A binder that settles against an exposed helix has to cover small, nonpolar side chains, fit around projecting aromatic rings, and offer partners to polar groups that would otherwise bond with water. This is the problem posed by a surface-adhesin E family protein from Acinetobacter bereziniae, where the site consists of a helical face and the strands and loops beside it. The binder is a nanobody of 113 residues.

Target sequence: FNCMKKFIYILGVIVFCSEAAAKSDWLEMGRTDEFNYFINVPSVKNINVYGKPIIQAWIKMEIYNDITKDGLSVGDYSLLLYHINCEDETIGLKSSTDYKSNGKTLGRSLNYTYVEMKDVIPNSIGQGILSYGCAAIEYKNSK

Starting nanobody: EVQLVESGGGVVQPGGSLRLSCVASRIYFQFSVMAWYRQTPGNQRDWLATIFSGGATLYADSVKGRFTVSRDNAKNTVYLQMNSLRPEDTALYYCRDPNGNYWGQGTLVTVSS

Residues are numbered sequentially along each chain, without an antibody numbering scheme. All structures and effects on binding come from a computer model's assessment of the interface, and none is measured.

In the starting complex, Phe31 of the binder's first recognition loop, CDR1, lies among target Met29, Ile125 and their neighbours. In CDR2, Phe52 meets target Leu27, Tyr132 and Ala135, and Leu58 rests on target Tyr139. CDR3 reaches target Leu130 and Ala135, while the framework engages target Glu138, Tyr139, Ser142 and Lys143. Each mutant is made from the best design so far and compared with it.

The first mutant changes binder Leu58 to Gly, and predicted binding is greatly reduced. Glycine has no side chain to replace the leucine against target Tyr139, and the binder can no longer be placed reliably. Nonpolar contact with this ring probably helps to seat CDR2, although glycine may also loosen the backbone.

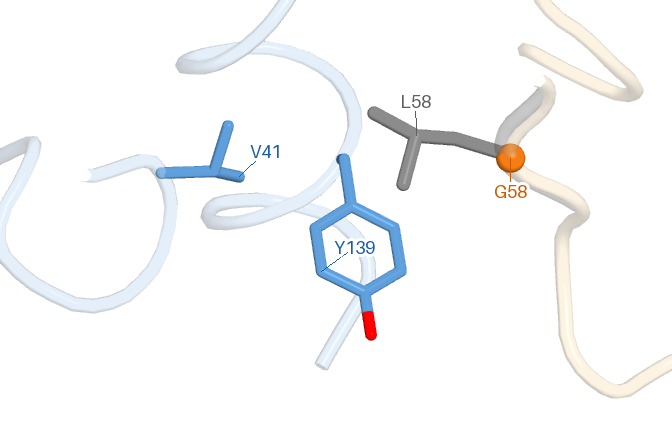
Leu58 to Gly, laid onto the earlier pose near target Val41 and Tyr139, with the old residue in gray, the new in orange and the target's residues in blue. These views use one predicted model apiece and draw its polar contacts as dashes; only those that persist from model to model count as bonds in the text.

Swapping binder Tyr28 to Ser together with Leu58 to Ala gives a large predicted loss. Tyr28, in CDR1, has no consistent target partner at this stage, whereas alanine at 58 removes most of the side chain that meets target Tyr139. The pose is again uncertain. The previous mutant casts suspicion on position 58, but the two swaps are not separated here.

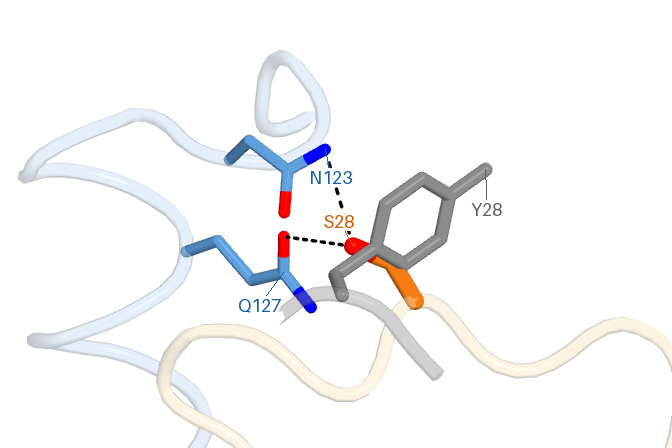
Tyr28 to Ser, with target Asn123 and Gln127.

With binder Phe29 to Ser and Asn99 to Ser, predicted binding is improved. In CDR1, a phenylalanine with no lasting target contact gives way to a serine that lies against target Asn123 and hydrogen-bonds to it. In CDR3, Ser99 keeps the contact with target Leu130 and adds Cys134, while binder Asn101 gains a hydrogen bond to the backbone of target Glu87. Smaller side chains may let both loops settle closer, though either swap could account for the gain. Both are carried forward.

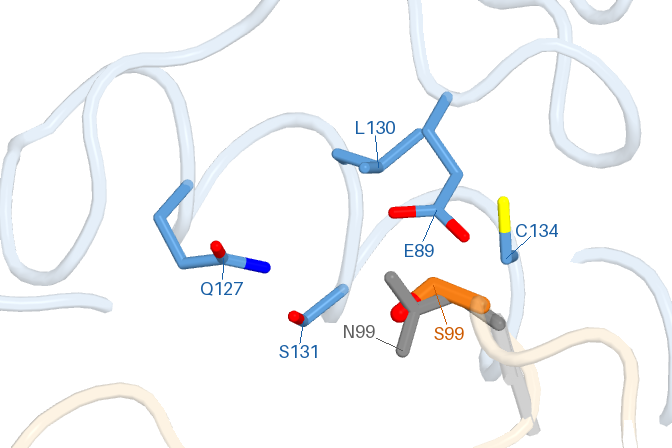
Asn99 to Ser, among target Glu89, Gln127, Leu130, Ser131 and Cys134.

The next mutant combines binder Phe31 to Leu with Asn101 to Trp, and predicted binding is reduced. The phenylalanine ring spreads over target Met29, Gly30, Asn123, Ser124, Ile125 and Gly128, a patch that leucine only grazes. In CDR3, Trp101 retains the hydrogen bond to the backbone of target Glu87 but no longer nestles against that residue. Both positions give up packing, so either may contribute.

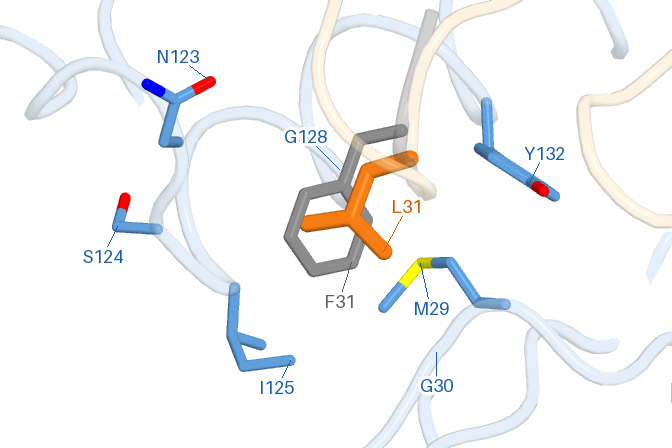
Phe31 to Leu, with target Met29, Gly30, Asn123, Ser124, Ile125, Gly128 and Tyr132.

Binder Phe31 to Leu on its own gives a predicted loss. Leu31 holds no consistent contact with the target, and binder Asn101 loses its packing against target Glu87. This swap is therefore sufficient to do harm. A flat ring plausibly covers the backbone exposed at the target's glycines better than a branched side chain can.

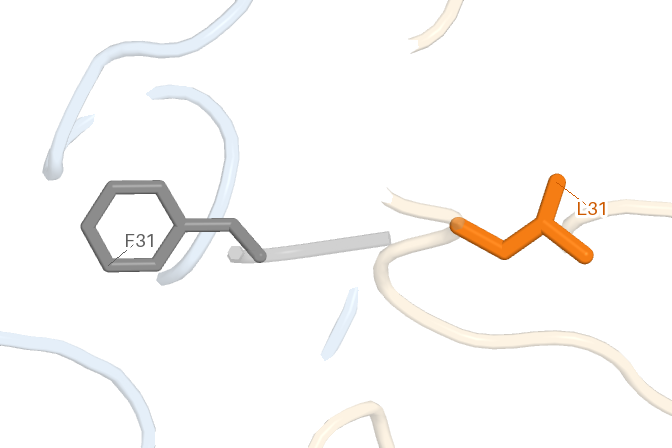
Phe31 to Leu, with the old binder laid onto the new pose and no target residue near enough to draw.

Changing binder Leu58 to Asp greatly reduces predicted binding. Aspartate is branched like leucine, but it is shorter and charged, and it only brushes target Tyr139. A carboxylate is costly to remove from water and is probably a poor partner for this ring. A new salt bridge between binder Arg96 and target Glu138 does not make up the difference.

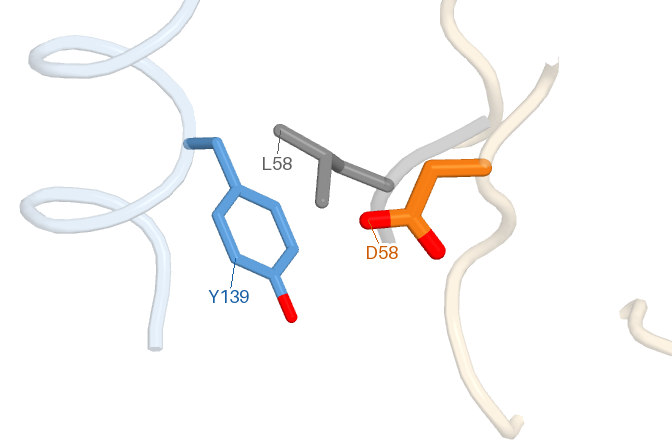
Leu58 to Asp, beside target Tyr139.

Two adjacent swaps in CDR2, Phe52 to Leu and Ser53 to Thr, produce a large predicted loss. Before the change, both residues engage target Tyr132, the serine by a hydrogen bond and the phenylalanine by packing that extends to target Leu27 and Ala135. Afterwards there is no dependable pose from which to read contacts. Chemically conservative swaps can evidently upset this region, though the share of each is unknown.

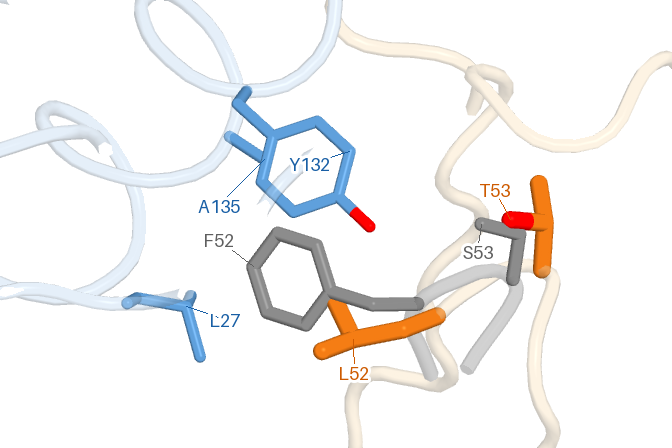
Phe52 to Leu and Ser53 to Thr, with target Leu27, Tyr132 and Ala135.

Binder Ser29 to Leu leaves predicted binding essentially unchanged. Leucine loses the hydrogen bond to target Asn123 and makes only glancing contact there. That bond thus appears dispensable, perhaps because water serves an exposed polar group nearly as well. The best design so far keeps Ser29.

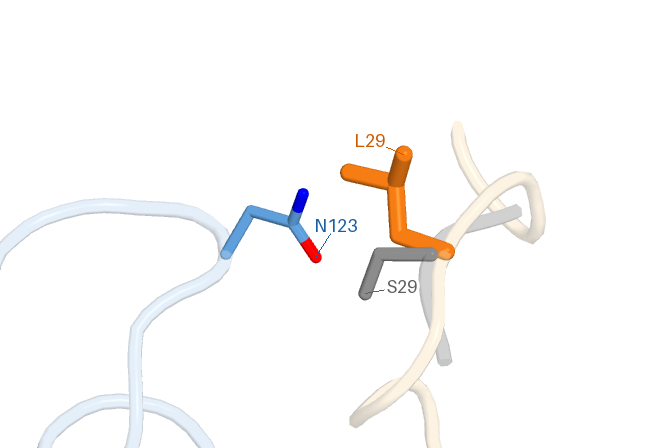
Ser29 to Leu, beside target Asn123.

When binder Phe31 to Asn is paired with Ser99 to Gly, predicted binding is about the same. Asn31 has no steady hold on the patch that the ring covered, and Gly99 only skims target Leu130, Cys134 and nearby residues. Binder Asn101, however, gains packing and a hydrogen bond with target Glu89. Compensation by CDR3 is possible, but the contacts do not establish why losing the ring is tolerated here. Neither swap is kept.

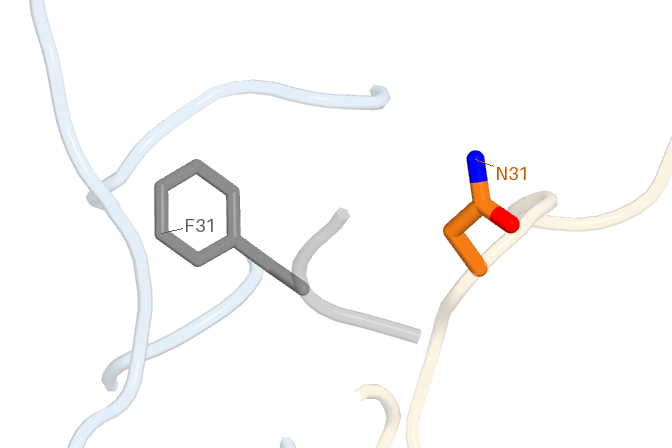
Phe31 to Asn, with the old binder laid onto the new pose and no target residue within drawing range.

The CDR2 swaps Phe52 to Gly and Tyr59 to Ala bring a large predicted loss. Position 59 touches target Tyr139 only lightly with either side chain. Gly52, in contrast, gives up target Leu27 and Ala135 and scarcely reaches Tyr132, which also loses its hydrogen bond from binder Ser53. The missing ring at 52 is the likelier cause, although it is not tested alone.

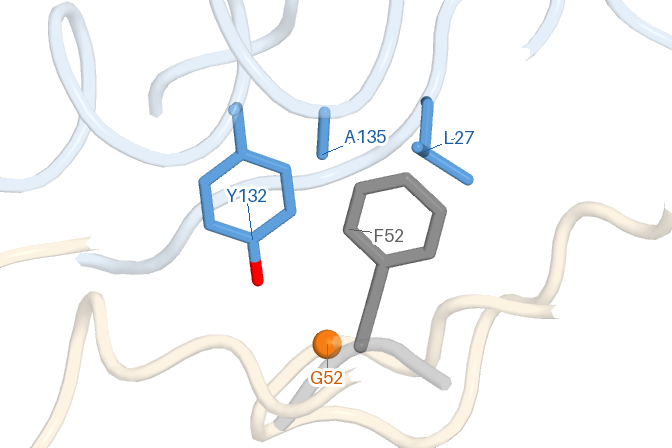
Phe52 to Gly, with target Leu27, Tyr132 and Ala135.

In CDR3, Pro98 to Asn has little effect on predicted binding. Asparagine stays against target Ala135 but leaves Cys134. Binder Arg96 gains a salt bridge to target Glu138, and binder Ser99 exchanges its packing for a backbone hydrogen bond to target Gln127, while the bond from binder Asn101 to target Glu87 disappears. These changes seem to cancel, and Pro98 stays.

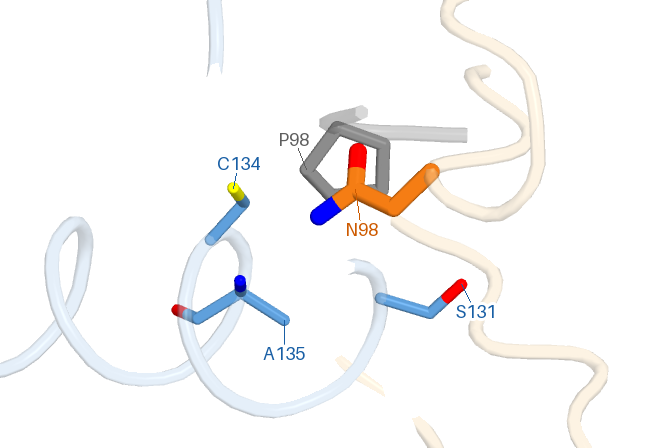
Pro98 to Asn, with target Ser131, Cys134 and Ala135.

For binder Phe52 to Leu combined with Asn101 to Asp, predicted binding is greatly reduced. The nanobody adopts a different pose, with Leu52 against target Leu72 and Asp98, away from its former partners. Asp101 no longer bonds to the backbone of target Glu87 and sits near target Asp33, where the negative charges would repel. Because the whole binder moves, these contacts may be consequences of the disruption more than causes.

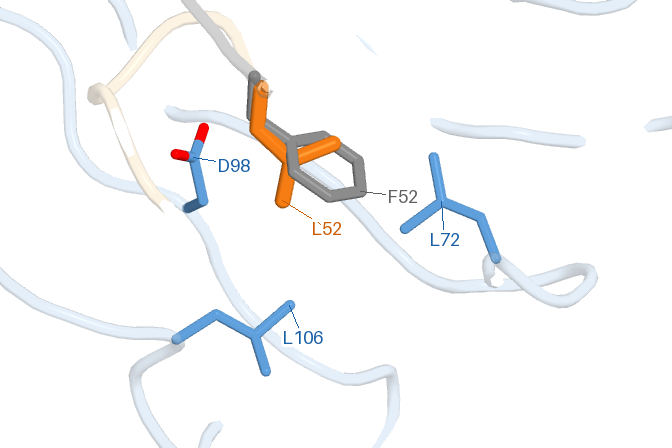
Phe52 to Leu, with the old binder laid onto the new pose near target Leu72, Asp98 and Leu106.

The single CDR1 swap Val33 to Gly gives a large predicted loss. Valine fits against target Ser131 and Tyr132, whereas glycine offers only a backbone hydrogen bond to Ser131. Binder Ser53 also loses its bond to target Tyr132. The compact, branched valine probably both fills space against the helix and steadies the neighbouring loop.

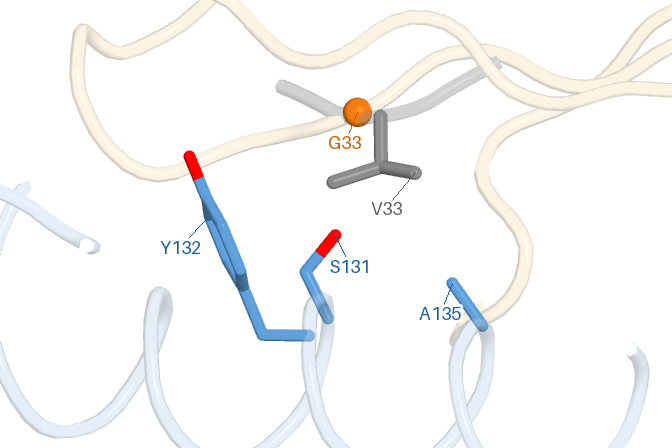
Val33 to Gly, with target Ser131, Tyr132 and Ala135.

After the CDR2 swaps Thr50 to Asn and Tyr59 to His, predicted binding is effectively unchanged. Threonine hardly reaches target Ala135, but asparagine lies against it and hydrogen-bonds to its backbone. His59 remains at the fringe of target Tyr139. The added bond may merely repay the cost of taking an amide out of water, or be offset by packing lost at target Met29 and Glu87. The pair is not carried forward.

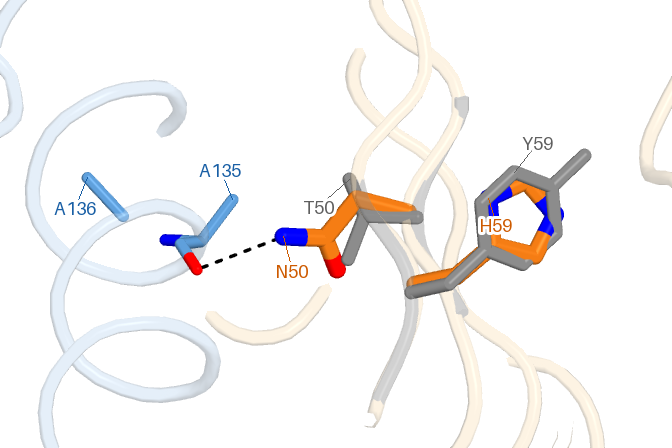
Thr50 to Asn and Tyr59 to His, with target Ala135 and Ala136.

Binder Leu58 to Val sharply reduces predicted binding. Valine still contacts target Tyr139, but the pose shifts. Binder Phe52 leaves target Ala135, and framework residues Tyr37 and Trp47 lose their packing against target Glu138. Taken with the glycine, alanine and aspartate mutants, this suggests that position 58 needs leucine's reach and shape as well as its nonpolar character.

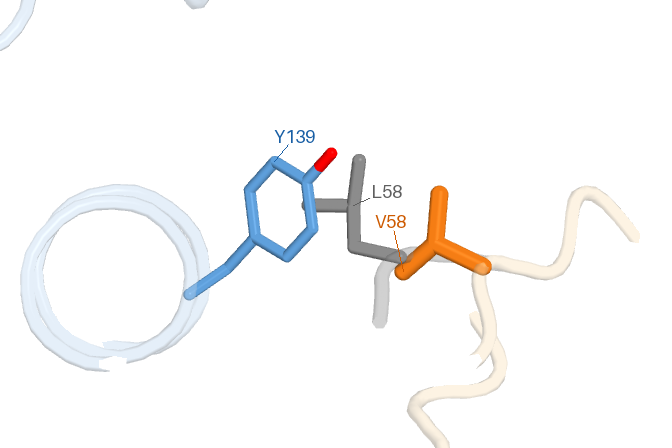
Leu58 to Val, beside target Tyr139.

Swapping Asp97 to Tyr in CDR3 yields a predicted gain. Aspartate only grazes target Ser131, and tyrosine adds no more than a light touch on Gln127, so direct contacts explain little. Elsewhere, binder Tyr28 and Phe31 gain contact with target Gln127, and Tyr28 with target Pro122, while some packing at target Met29 and Glu138 is lost. Removing a charge near the interface or reshaping the loops may be what helps. Tyr97 joins the best design so far.

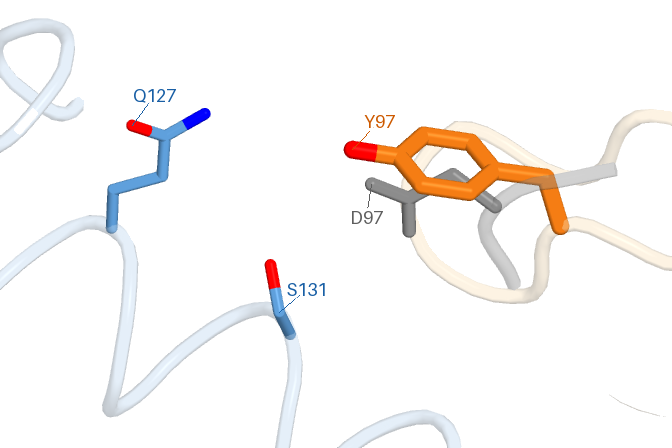
Asp97 to Tyr, with target Gln127 and Ser131.

Further along CDR3, Pro98 to Phe with Ser99 to Asn improves predicted binding. Proline contacts target Cys134, Ala135 and Glu138, whereas phenylalanine covers Ser131, Cys134 and Ala135, small residues that leave room for a ring. Asn99 trades the serine's contacts with target Leu130 and Cys134 for packing against Gln127 and hydrogen bonds to Ser131 from both backbone and side chain. CDR1 also gains hydrogen bonds to the backbone of target Met29 and Arg31. Asparagine is the starting residue at 99, and its new role suggests that its neighbours govern what it can reach. Both swaps are kept, and the credit belongs to the pair.

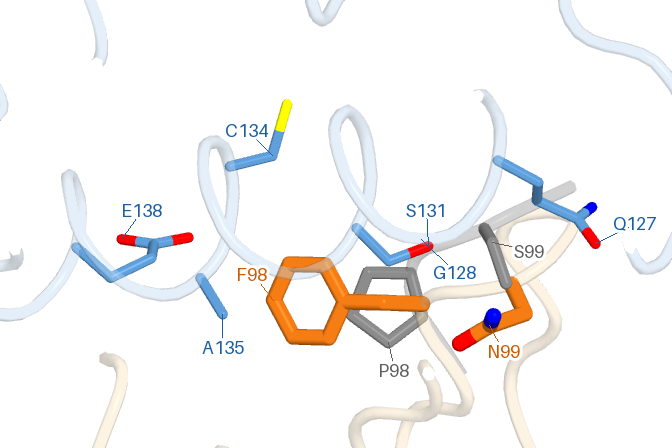
Pro98 to Phe and Ser99 to Asn, with the old binder laid onto the new pose by target Gln127, Gly128, Ser131, Cys134, Ala135 and Glu138.

Binder Tyr28 to Val together with Phe52 to Leu gives a predicted loss. Valine preserves the contact that Tyr28 now makes with target Asn123. Leu52 still meets target Leu27 and Tyr132 but misses Ala135, and binder Asn99 loses its backbone hydrogen bond to target Ser131. Every mutant lacking Phe52 fares worse, which points to a need for the ring, though each carries a second swap.

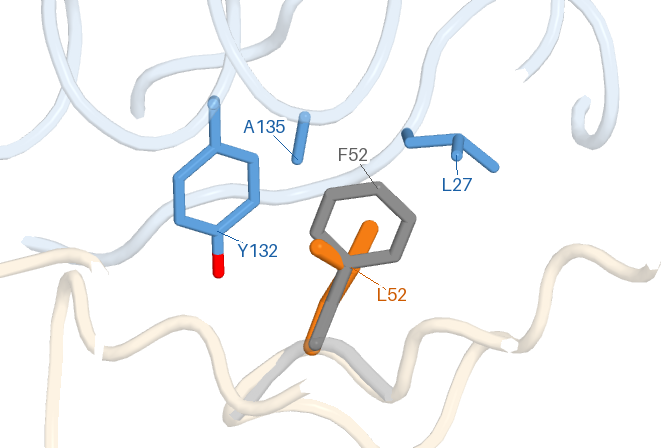
Phe52 to Leu, with target Leu27, Tyr132 and Ala135.

The best design overall differs from the start by Phe29 to Ser, Asp97 to Tyr and Pro98 to Phe, with position 99 back at asparagine. Its predicted binding is greatly improved over the starting nanobody, and its interface is modelled with confidence.

Final nanobody: EVQLVESGGGVVQPGGSLRLSCVASRIYSQFSVMAWYRQTPGNQRDWLATIFSGGATLYADSVKGRFTVSRDNAKNTVYLQMNSLRPEDTALYYCRYFNGNYWGQGTLVTVSS

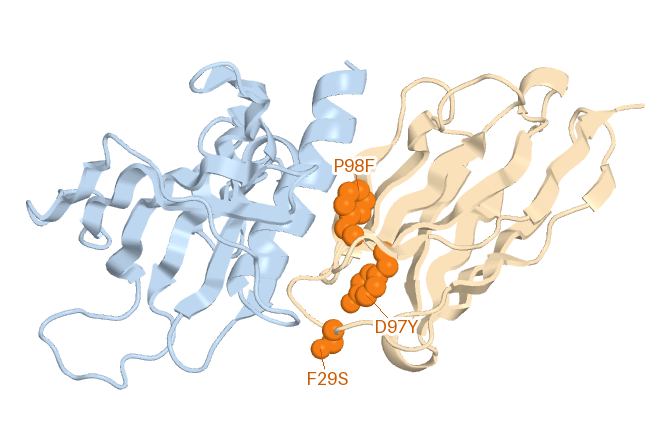
The whole final complex, with the target in pale blue, the binder in pale orange and the side chains that differ from the start as orange spheres.

The predictions favor a binder that covers the target's helical face with well-fitted nonpolar side chains: Val33 against target Ser131 and Tyr132, Leu58 against target Tyr139, and probably an aromatic ring at 52 spanning target Leu27, Tyr132 and Ala135. At binder position 31, phenylalanine is preferred to leucine over target Met29, Ile125 and Gly128, although asparagine is tolerated alongside binder Gly99. In CDR3, they favor tyrosine over aspartate at 97, and Phe98 paired with Asn99 to cover and hydrogen-bond to target Ser131.

Polar contacts surround this core in the final model, with binder Ser53 bonding to target Tyr132, binder Tyr37 and Arg96 to target Glu138, and binder Asp61 to target Lys143, though none is tested in isolation. Binder position 29 accepts serine or leucine, and positions 50 and 59 tolerate asparagine and histidine together. The changes to avoid, by these predictions, are shortening or charging Leu58, stripping the side chain from Val33 and giving up the ring of Phe52. An extra hydrogen bond or salt bridge should not be expected to repay the loss of that packing.